The target is a DUF2169 domain-containing protein from an unclassified Streptomyces, and the sequence here may be just one domain of it. Its site consists mainly of two stretches of beta strand and a nearby loop.

Target sequence: MRHVRIAPLPDGYGYNLDPQPYRDALPGLLDALPPGARRFAADPGHYDFTGPRCVKDLTLARSTLTDSEGTLTLDLAFAPNEWKHPDALHLRYADVRAFRPDADEPDGLLPRLGALQLDELLPHRTGVSHELAFVCGTLTVHAADLTAAWH

The starting design is a 91-residue minibinder: MTKKKKINLPDLDVKITLTKEDDGTKSITVDQKDERSSVYVSVNPDDEDSDYDVYLNLGNGFYIDLEGLDLDADRSFPGLNAEFEVVEEDD

This is the structural model for those sequences.
Amino acid sequence: MRHVRIAPLPDGYGYNLDPQPYRDALPGLLDALPPGARRFAADPGHYDFTGPRCVKDLTLARSTLTDSEGTLTLDLAFAPNEWKHPDALHLRYADVRAFRPDADEPDGLLPRLGALQLDELLPHRTGVSHELAFVCGTLTVHAADLTAAWH
Amino acid sequence: MTKKKKINLPDLDVKITLTKEDDGTKSITVDQKDERSSVYVSVNPDDEDSDYDVYLNLGNGFYIDLEGLDLDADRSFPGLNAEFEVVEEDD
Repeated sequence: MRHVRIAPLPDGYGYNLDPQPYRDALPGLLDALPPGARRFAADPGHYDFTGPRCVKDLTLARSTLTDSEGTLTLDLAFAPNEWKHPDALHLRYADVRAFRPDADEPDGLLPRLGALQLDELLPHRTGVSHELAFVCGTLTVHAADLTAAWH
Repeated sequence: MTKKKKINLPDLDVKITLTKEDDGTKSITVDQKDERSSVYVSVNPDDEDSDYDVYLNLGNGFYIDLEGLDLDADRSFPGLNAEFEVVEEDD
């Protein structure tokens, strides 16, 4: 994360999740983001932690990687939190150049991902870099663009 | 014509589906419950002959690493001490 801040709480129960530095930087990033990423990042509900279209508390239920003649598409399907989200979230990444889960834990134990905490979309030479921080891991995707749909 | 290979890990509530189309399009889908496992899928986009690598984190220091996963090859699942099923379907 370049701007978003995530820190364990001092009592060891929970996390301090601070998207505000990213929200402050976002107006300067929008023109450099591809259209789908721009729409997703700029949604006023994106970091509303109690709202129906905030990414916090979603869980990853399905991952599909498709290779068509060397062109990679990644589809991530997120299950809703039953107390918050009326709809599931689907992310489709076009022309994927990197997909990097943080699976390299020092102890040789890989944590379960857990619920989604915060994400960050940054302009990248491929189009966009999307970093998704879960309770127990991180995914990073480099792609030309993404499309988000709530169903 | 679509070829499918399904790998069911019923004790872990995880299903992996490999799909190959006649035009050479390949896909790998992982269905999971997040609270019991993490899934890591990797492909090298610069290698024309690369197969899928699938890495399943089962928790408690157990994992499956399916390097070079291919629809036409049988693979063993090392380190797994759970019942599983491989199903092939031809659509």

All structures and binding effects described here are predicted by computation, not measured.

At the start, the binder's third strand pairs with the target through backbone hydrogen bonds from K26, I28, V30 and Q32 to target D67, L65, S63 and A61, respectively. Binder D31 forms a salt bridge with target R62. Each trial edits the working design, the best binder so far, which is initially the starting design.

How does K26E+Q32D+E35R fare? It is strongly disfavored by the calculation. Binder K26 and Q32 pair with the target near opposite ends of the third strand, while loop residue E35 grazes target R112. The variant cannot be placed reliably, so no single cause can be identified.

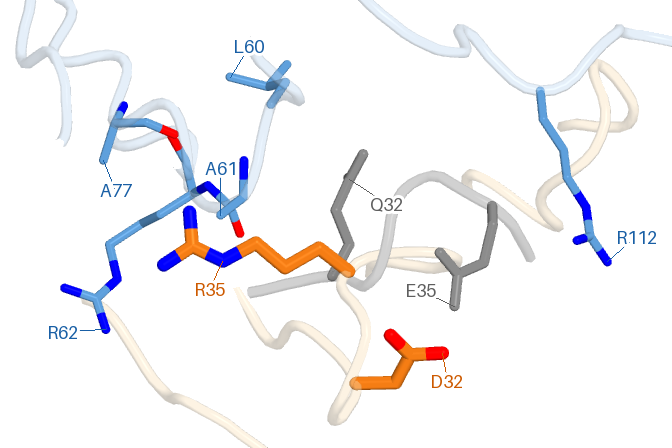
E35R and Q32D, overlaid on the earlier pose near target A61, R62 and R112, with old side chains gray, new ones orange and target residues blue. The close-ups each come from a single predicted structure, whose polar contacts are dashed; the description keeps to bonds found in a majority of the models.

What does I28L+R36E+V43F do? The calculation disfavors it. Beforehand, binder I28 pairs with target L65, the backbone of loop residue R36 bonds to target R112, and V43 in the fourth strand lightly contacts target L65 and L72. Afterward, the binding arrangement is too uncertain to interpret.

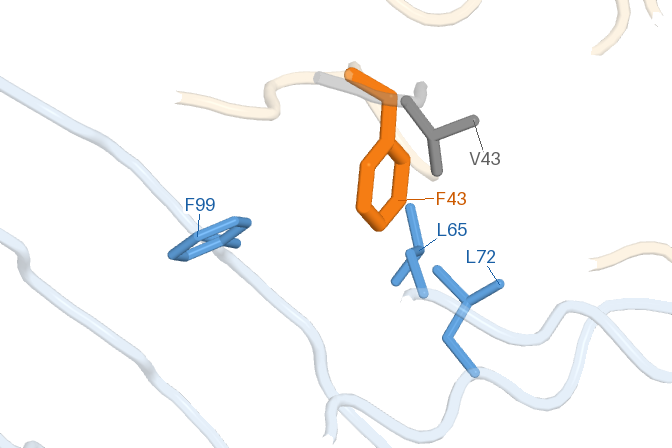
V43F beside target L65, L72 and F99.

What about K26L alone? This edit is disfavored, and again no dependable pose emerges. Leucine could in principle keep the backbone bond to target D67, so the lysine side chain seems to matter, perhaps because a positive charge suits that acidic neighbor.

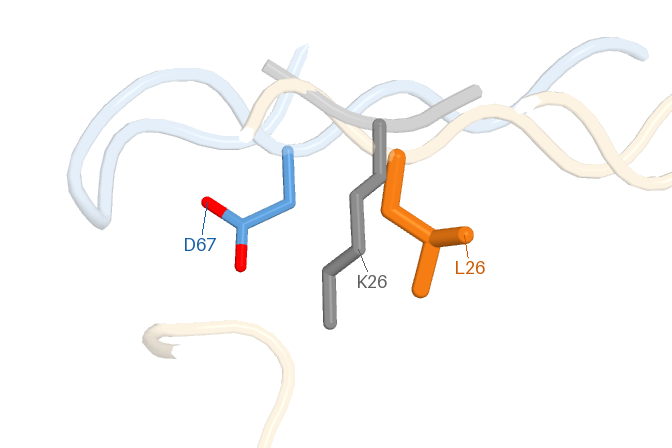
K26L beside target D67.

How does Q32E+V41P+Y52F compare? The calculation finds little difference, so it is not kept. Binder E32 retains the backbone bond to target A61 but loses the packing there. In the fourth strand, P41 adds target S63 to valine's contact with target L65, and binder S37 gains target L113. Gains and losses may balance.

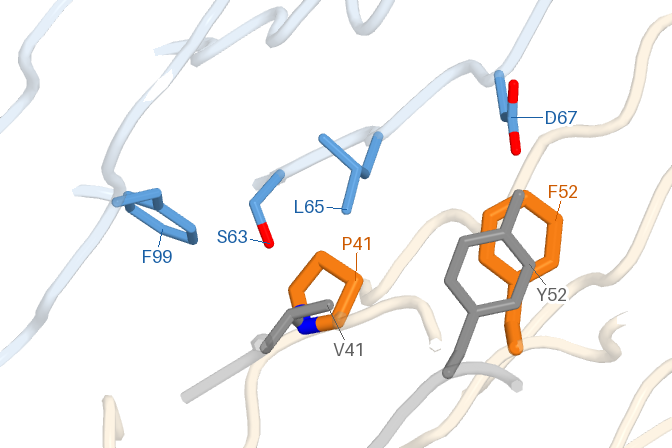
V41P and Y52F with target S63, L65, D67 and F99.

What happens with S50G? It is favored by the calculation and enters the working design. Neither serine nor glycine at this fifth-strand position touches the target consistently, so its contacts do not explain the gain. Glycine's flexibility might help the binder's backbone settle.

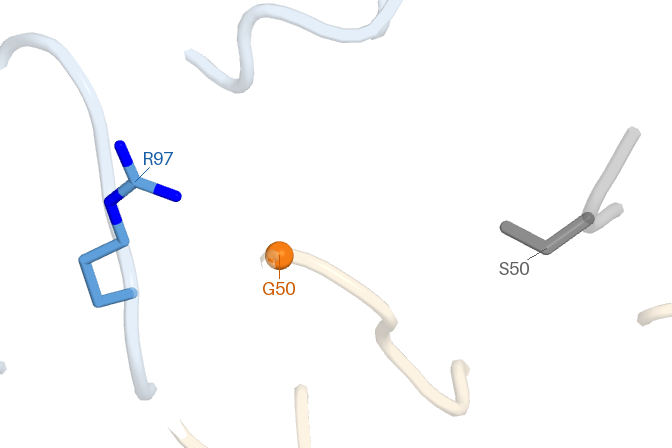
S50G near target R97, with the old binder overlaid on the new pose.

What is the effect of V43A? The prediction hardly moves, and valine stays. In the working design, V43 now nestles against target L65, A98 and F99 and forms a backbone bond with the last of these. Alanine keeps only the bond, suggesting that the packing is dispensable at this stage.

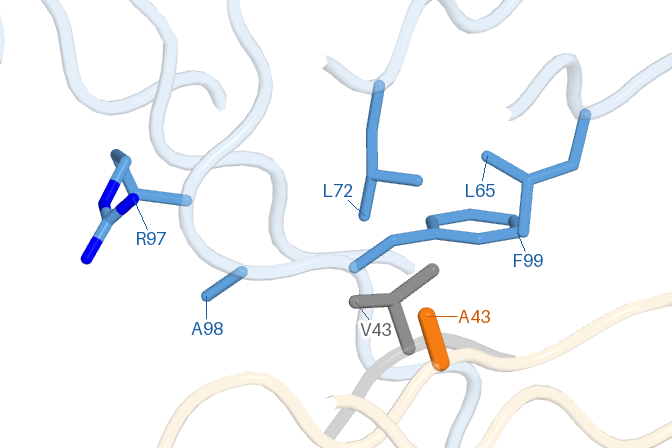
V43A among target L65, L72, A98 and F99.

Where does E35P+S38P+N57Y land? The calculation favors it, and all three edits carry forward. In the binder's loop, position 35 trades target G114 for T59, and position 38 trades target R112 for L110 and P111. Fifth-strand Y57 just reaches target P101. The prolines may stiffen the loop and offer suitable nonpolar surface, though no edit is tested separately.

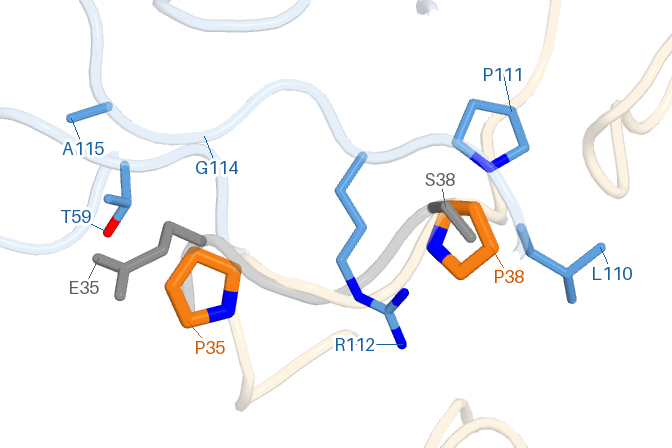
E35P and S38P with target T59, L110, P111, R112 and G114.

What comes of I28V+Q32D+Y40V? It is heavily disfavored. Binder positions 28 and 32 keep their strand pairing, and V40, in the fourth strand, adds target F99 to tyrosine's contact with target P101. However, binder P35, R36 and P38 lose packing against target T59, R112 and P111, respectively. New loop contacts form but apparently fail to compensate.

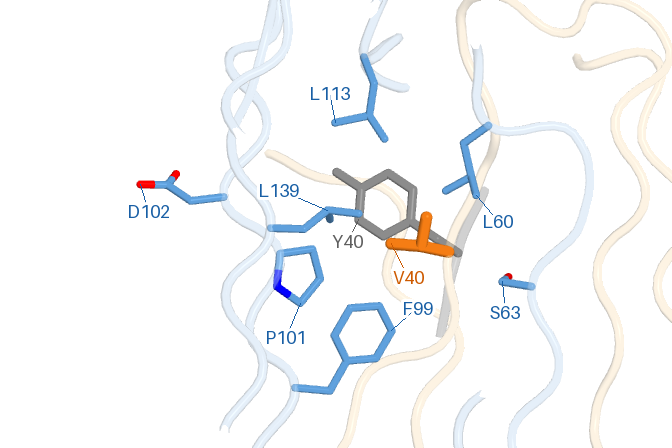
Y40V near target F99, P101 and L113.

How is R36D+V43A+Y52F judged? The calculation disfavors the combination. Binder D36 removes a positive charge near target R112 and bonds to the backbone of target G114, but loses arginine's packing. A43 gives up the cluster of target L65, L72, A98 and F99, while fifth-strand F52 adds target R97. Since V43A and Y52F each appeared in a neutral trial, suspicion falls on R36D, although the background has changed.

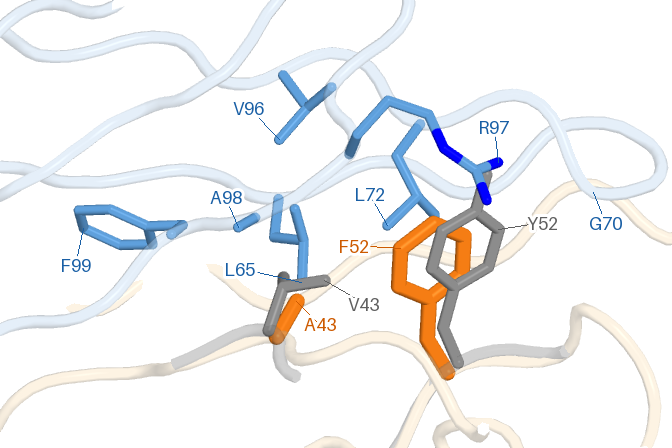
V43A and Y52F with target L65, L72, R97 and F99.

What does I28G+Q32N+V43L bring? This set is sharply disfavored. The third strand stays paired, but binder L43 loses valine's contacts with target L72 and F99, including the backbone bond. Leucine may fit poorly there, and glycine, a weak strand former, may loosen position 28.

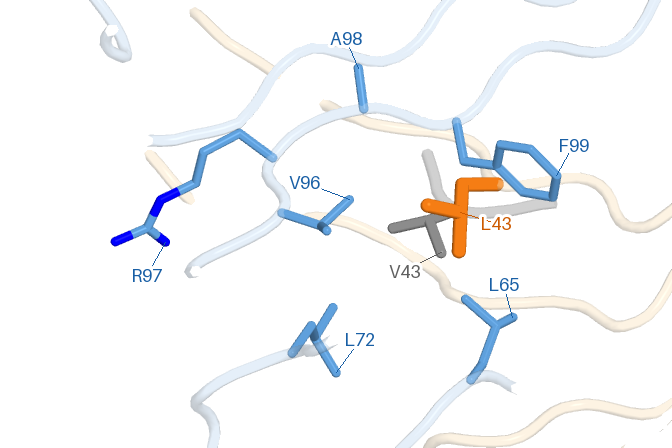
V43L among target L65, L72, A98 and F99.

How does the aromatic set R36W+V41Y+N60F perform? It is neither favored nor disfavored, and is set aside. Binder W36 lies against target R112 and L113 but loses the backbone bond. Y41 keeps target L65 and adds packing and a backbone bond with target F99, while the backbone of loop residue F60 bonds to target E105. The site seems to tolerate this bulk without a net benefit.

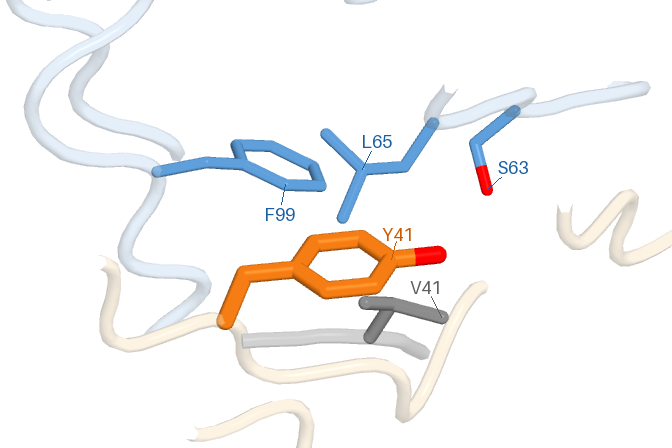
V41Y with target S63, L65 and F99, the old binder overlaid on the new pose.

What follows from S27N+Q32E+Y52S? The calculation strongly disfavors it and yields no trustworthy pose. In the working design, binder S27 rests against target T66 and Y52 against target L72. Q32E was tolerated earlier in other company, so crowding at 27 or losing the ring at 52 is a likelier cause.

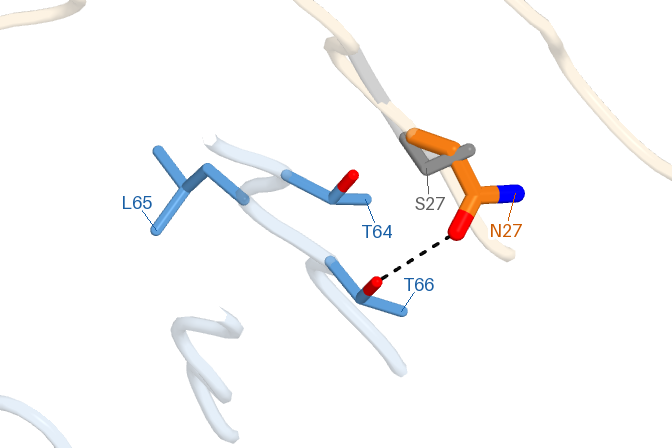
S27N beside target T64, L65 and T66.

And L12Y+G24R+V41S? These edits are strongly disfavored, even though binder R24 gains a backbone bond and a salt bridge with target E69. Loop position 12 loses a faint contact with target L110, and S41 only skims target L65, where valine sat snugly. A small polar side chain probably serves this hydrophobic patch poorly.

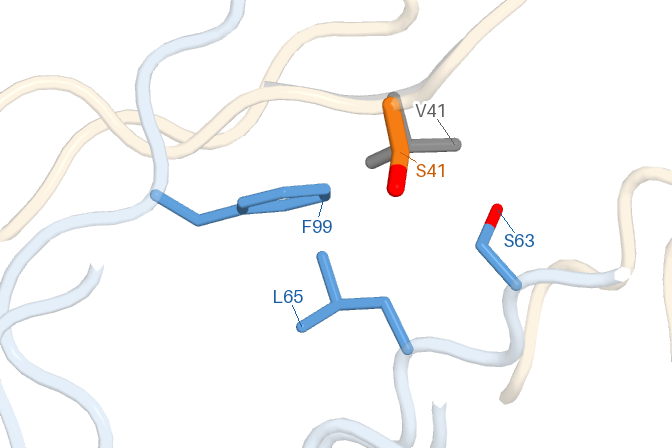
V41S with target S63, L65 and F99.

What is the result of L12S+S27K+R36T? It is disfavored by the calculation. Binder S12 and K27 keep their predecessors' contacts, and K26 gains a salt bridge with target D67. The shorter T36 retains its backbone bond to target R112 but no longer lies against it. Binder T25 and V43 also lose some packing, so the cost may be shared.

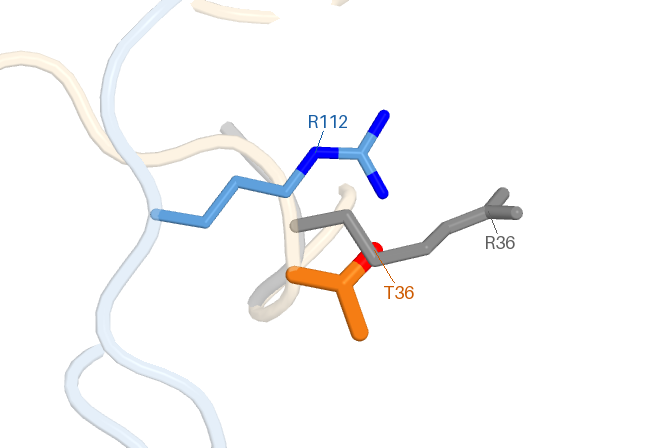
R36T beside target R112.

How does S27N+I28M+Y40P turn out? The calculation disfavors it by a wide margin, and the pose shifts. Binder N27 hydrogen-bonds to target T66, M28 stays paired, and P40 spreads from target P101 to A103, P111 and L113. Yet binder P35, R36 and P38 lose their previous packing. Proline lacks a backbone NH and may distort the fourth strand.

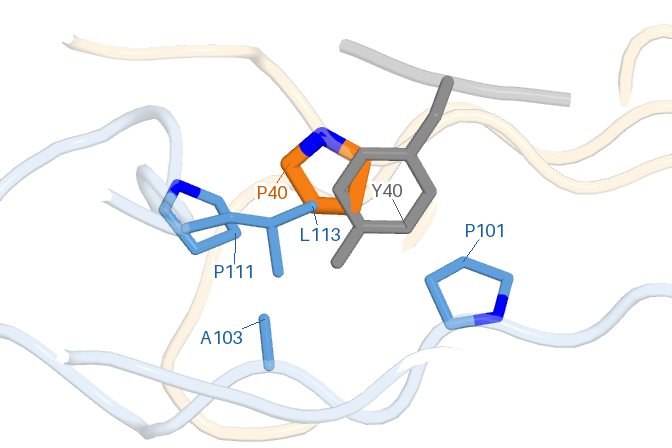
Y40P with target P101, A103, P111 and L113, the old binder overlaid on the new pose.

What about I28M+R36Q+Y40H? This trial is disfavored. Binder M28 and Q36 preserve their backbone bonds, but glutamine loses the packing against target R112. H40 leaves target P101 for L110, while binder V39 takes up the P101 contact. Relieving the like-charge pairing at 36 appears insufficient to offset the other changes.

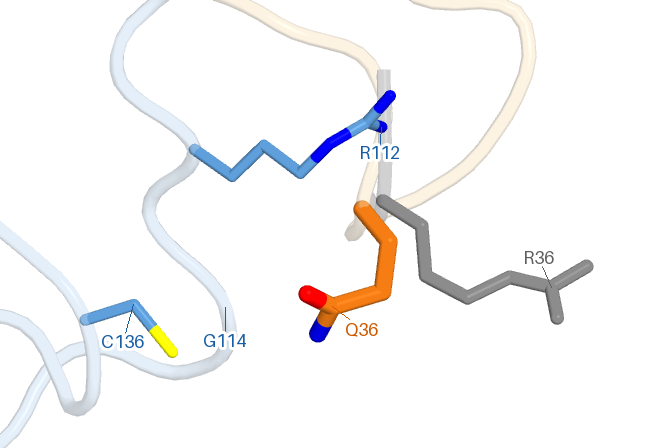
R36Q near target R112 and G114.

How does G24K+I28A+N44Y rank? It is strongly disfavored by the calculation. Binder K24 gains backbone pairing with target E69, A28 stays paired with target L65, and position 44 swaps a glancing contact with target R100 for one with P101. Elsewhere, binder T25 loses packing with target S68, and V43 with target A98. Removing isoleucine's bulk may weaken the strand's support.

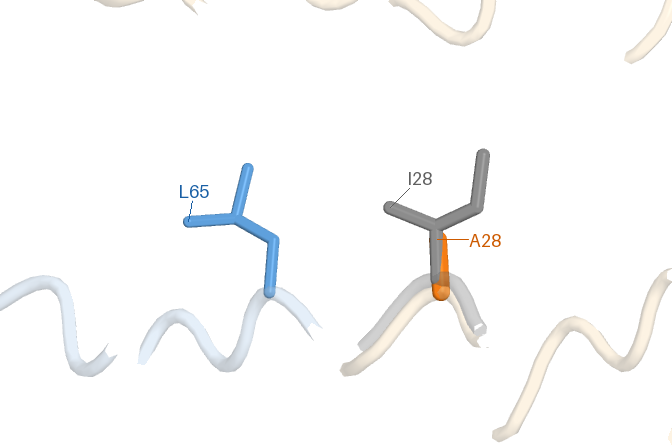
I28A beside target L65.

What does V41L+V54I+G59L do? The calculation favors it, and it becomes the working design. Binder L41 moves from target L65 to S63 and F99, while fifth-strand I54 maintains valine's contact with target L65. Loop residue L59 meets target L110, where glycine only brushed target P111, and binder N44 gains a hydrogen bond to target R100. Larger aliphatic side chains plausibly fill the interface better, though the credit cannot be divided.

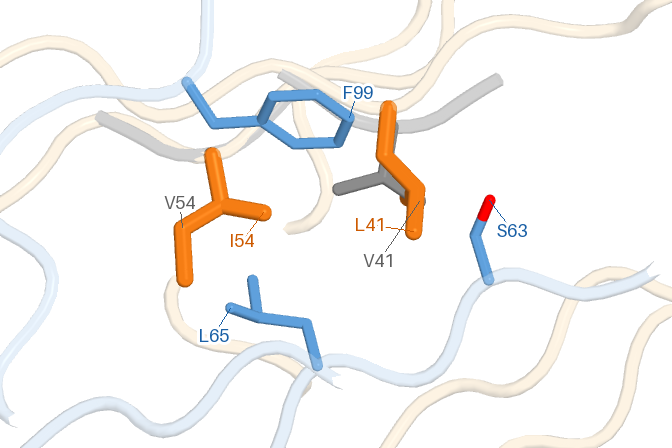
V41L and V54I with target S63, L65 and F99.

The best design overall thus carries E35P+S38P+V41L+S50G+V54I+N57Y+G59L. The calculation strongly favors it over the start and models its interface with confidence.

Final sequence: MTKKKKINLPDLDVKITLTKEDDGTKSITVDQKDPRSPVYLSVNPDDEDGDYDIYLYLLNGFYIDLEGLDLDADRSFPGLNAEFEVVEEDD

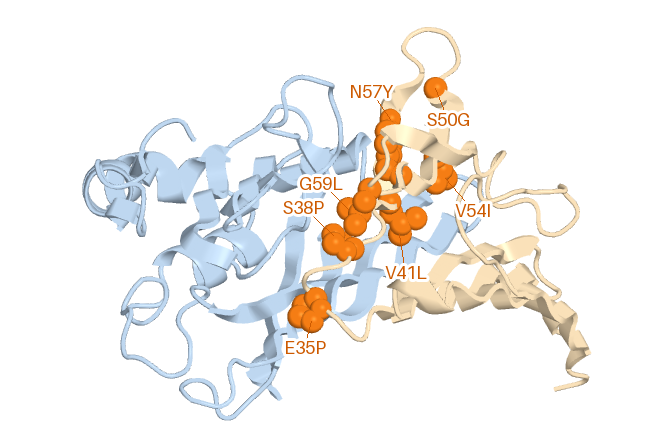
The final complex, with the target pale blue, the binder pale orange and side chains that differ from the start as orange spheres.

For this target, the predictions favor a binder strand paired along target A61 to D67, with lysine at binder position 26, isoleucine at 28 and aspartate at 31 facing target R62. They favor nonpolar side chains at binder 41, 43 and 54 against the patch around target L65 and F99, with aromatic rings at 40 and 52 beside target P101 and L72. Toward the target's loop, the preferred binder has proline at 38, leucine at 59 and a side chain at 36 large enough to lie along target R112. It also has proline at 35 and glycine at 50.

The predictions argue against K26L and, less certainly because the edits came in groups, against replacing binder I28 or Y40, shortening R36, or putting serine at 41 or 52. Added polar contacts do not appear to make up for lost packing.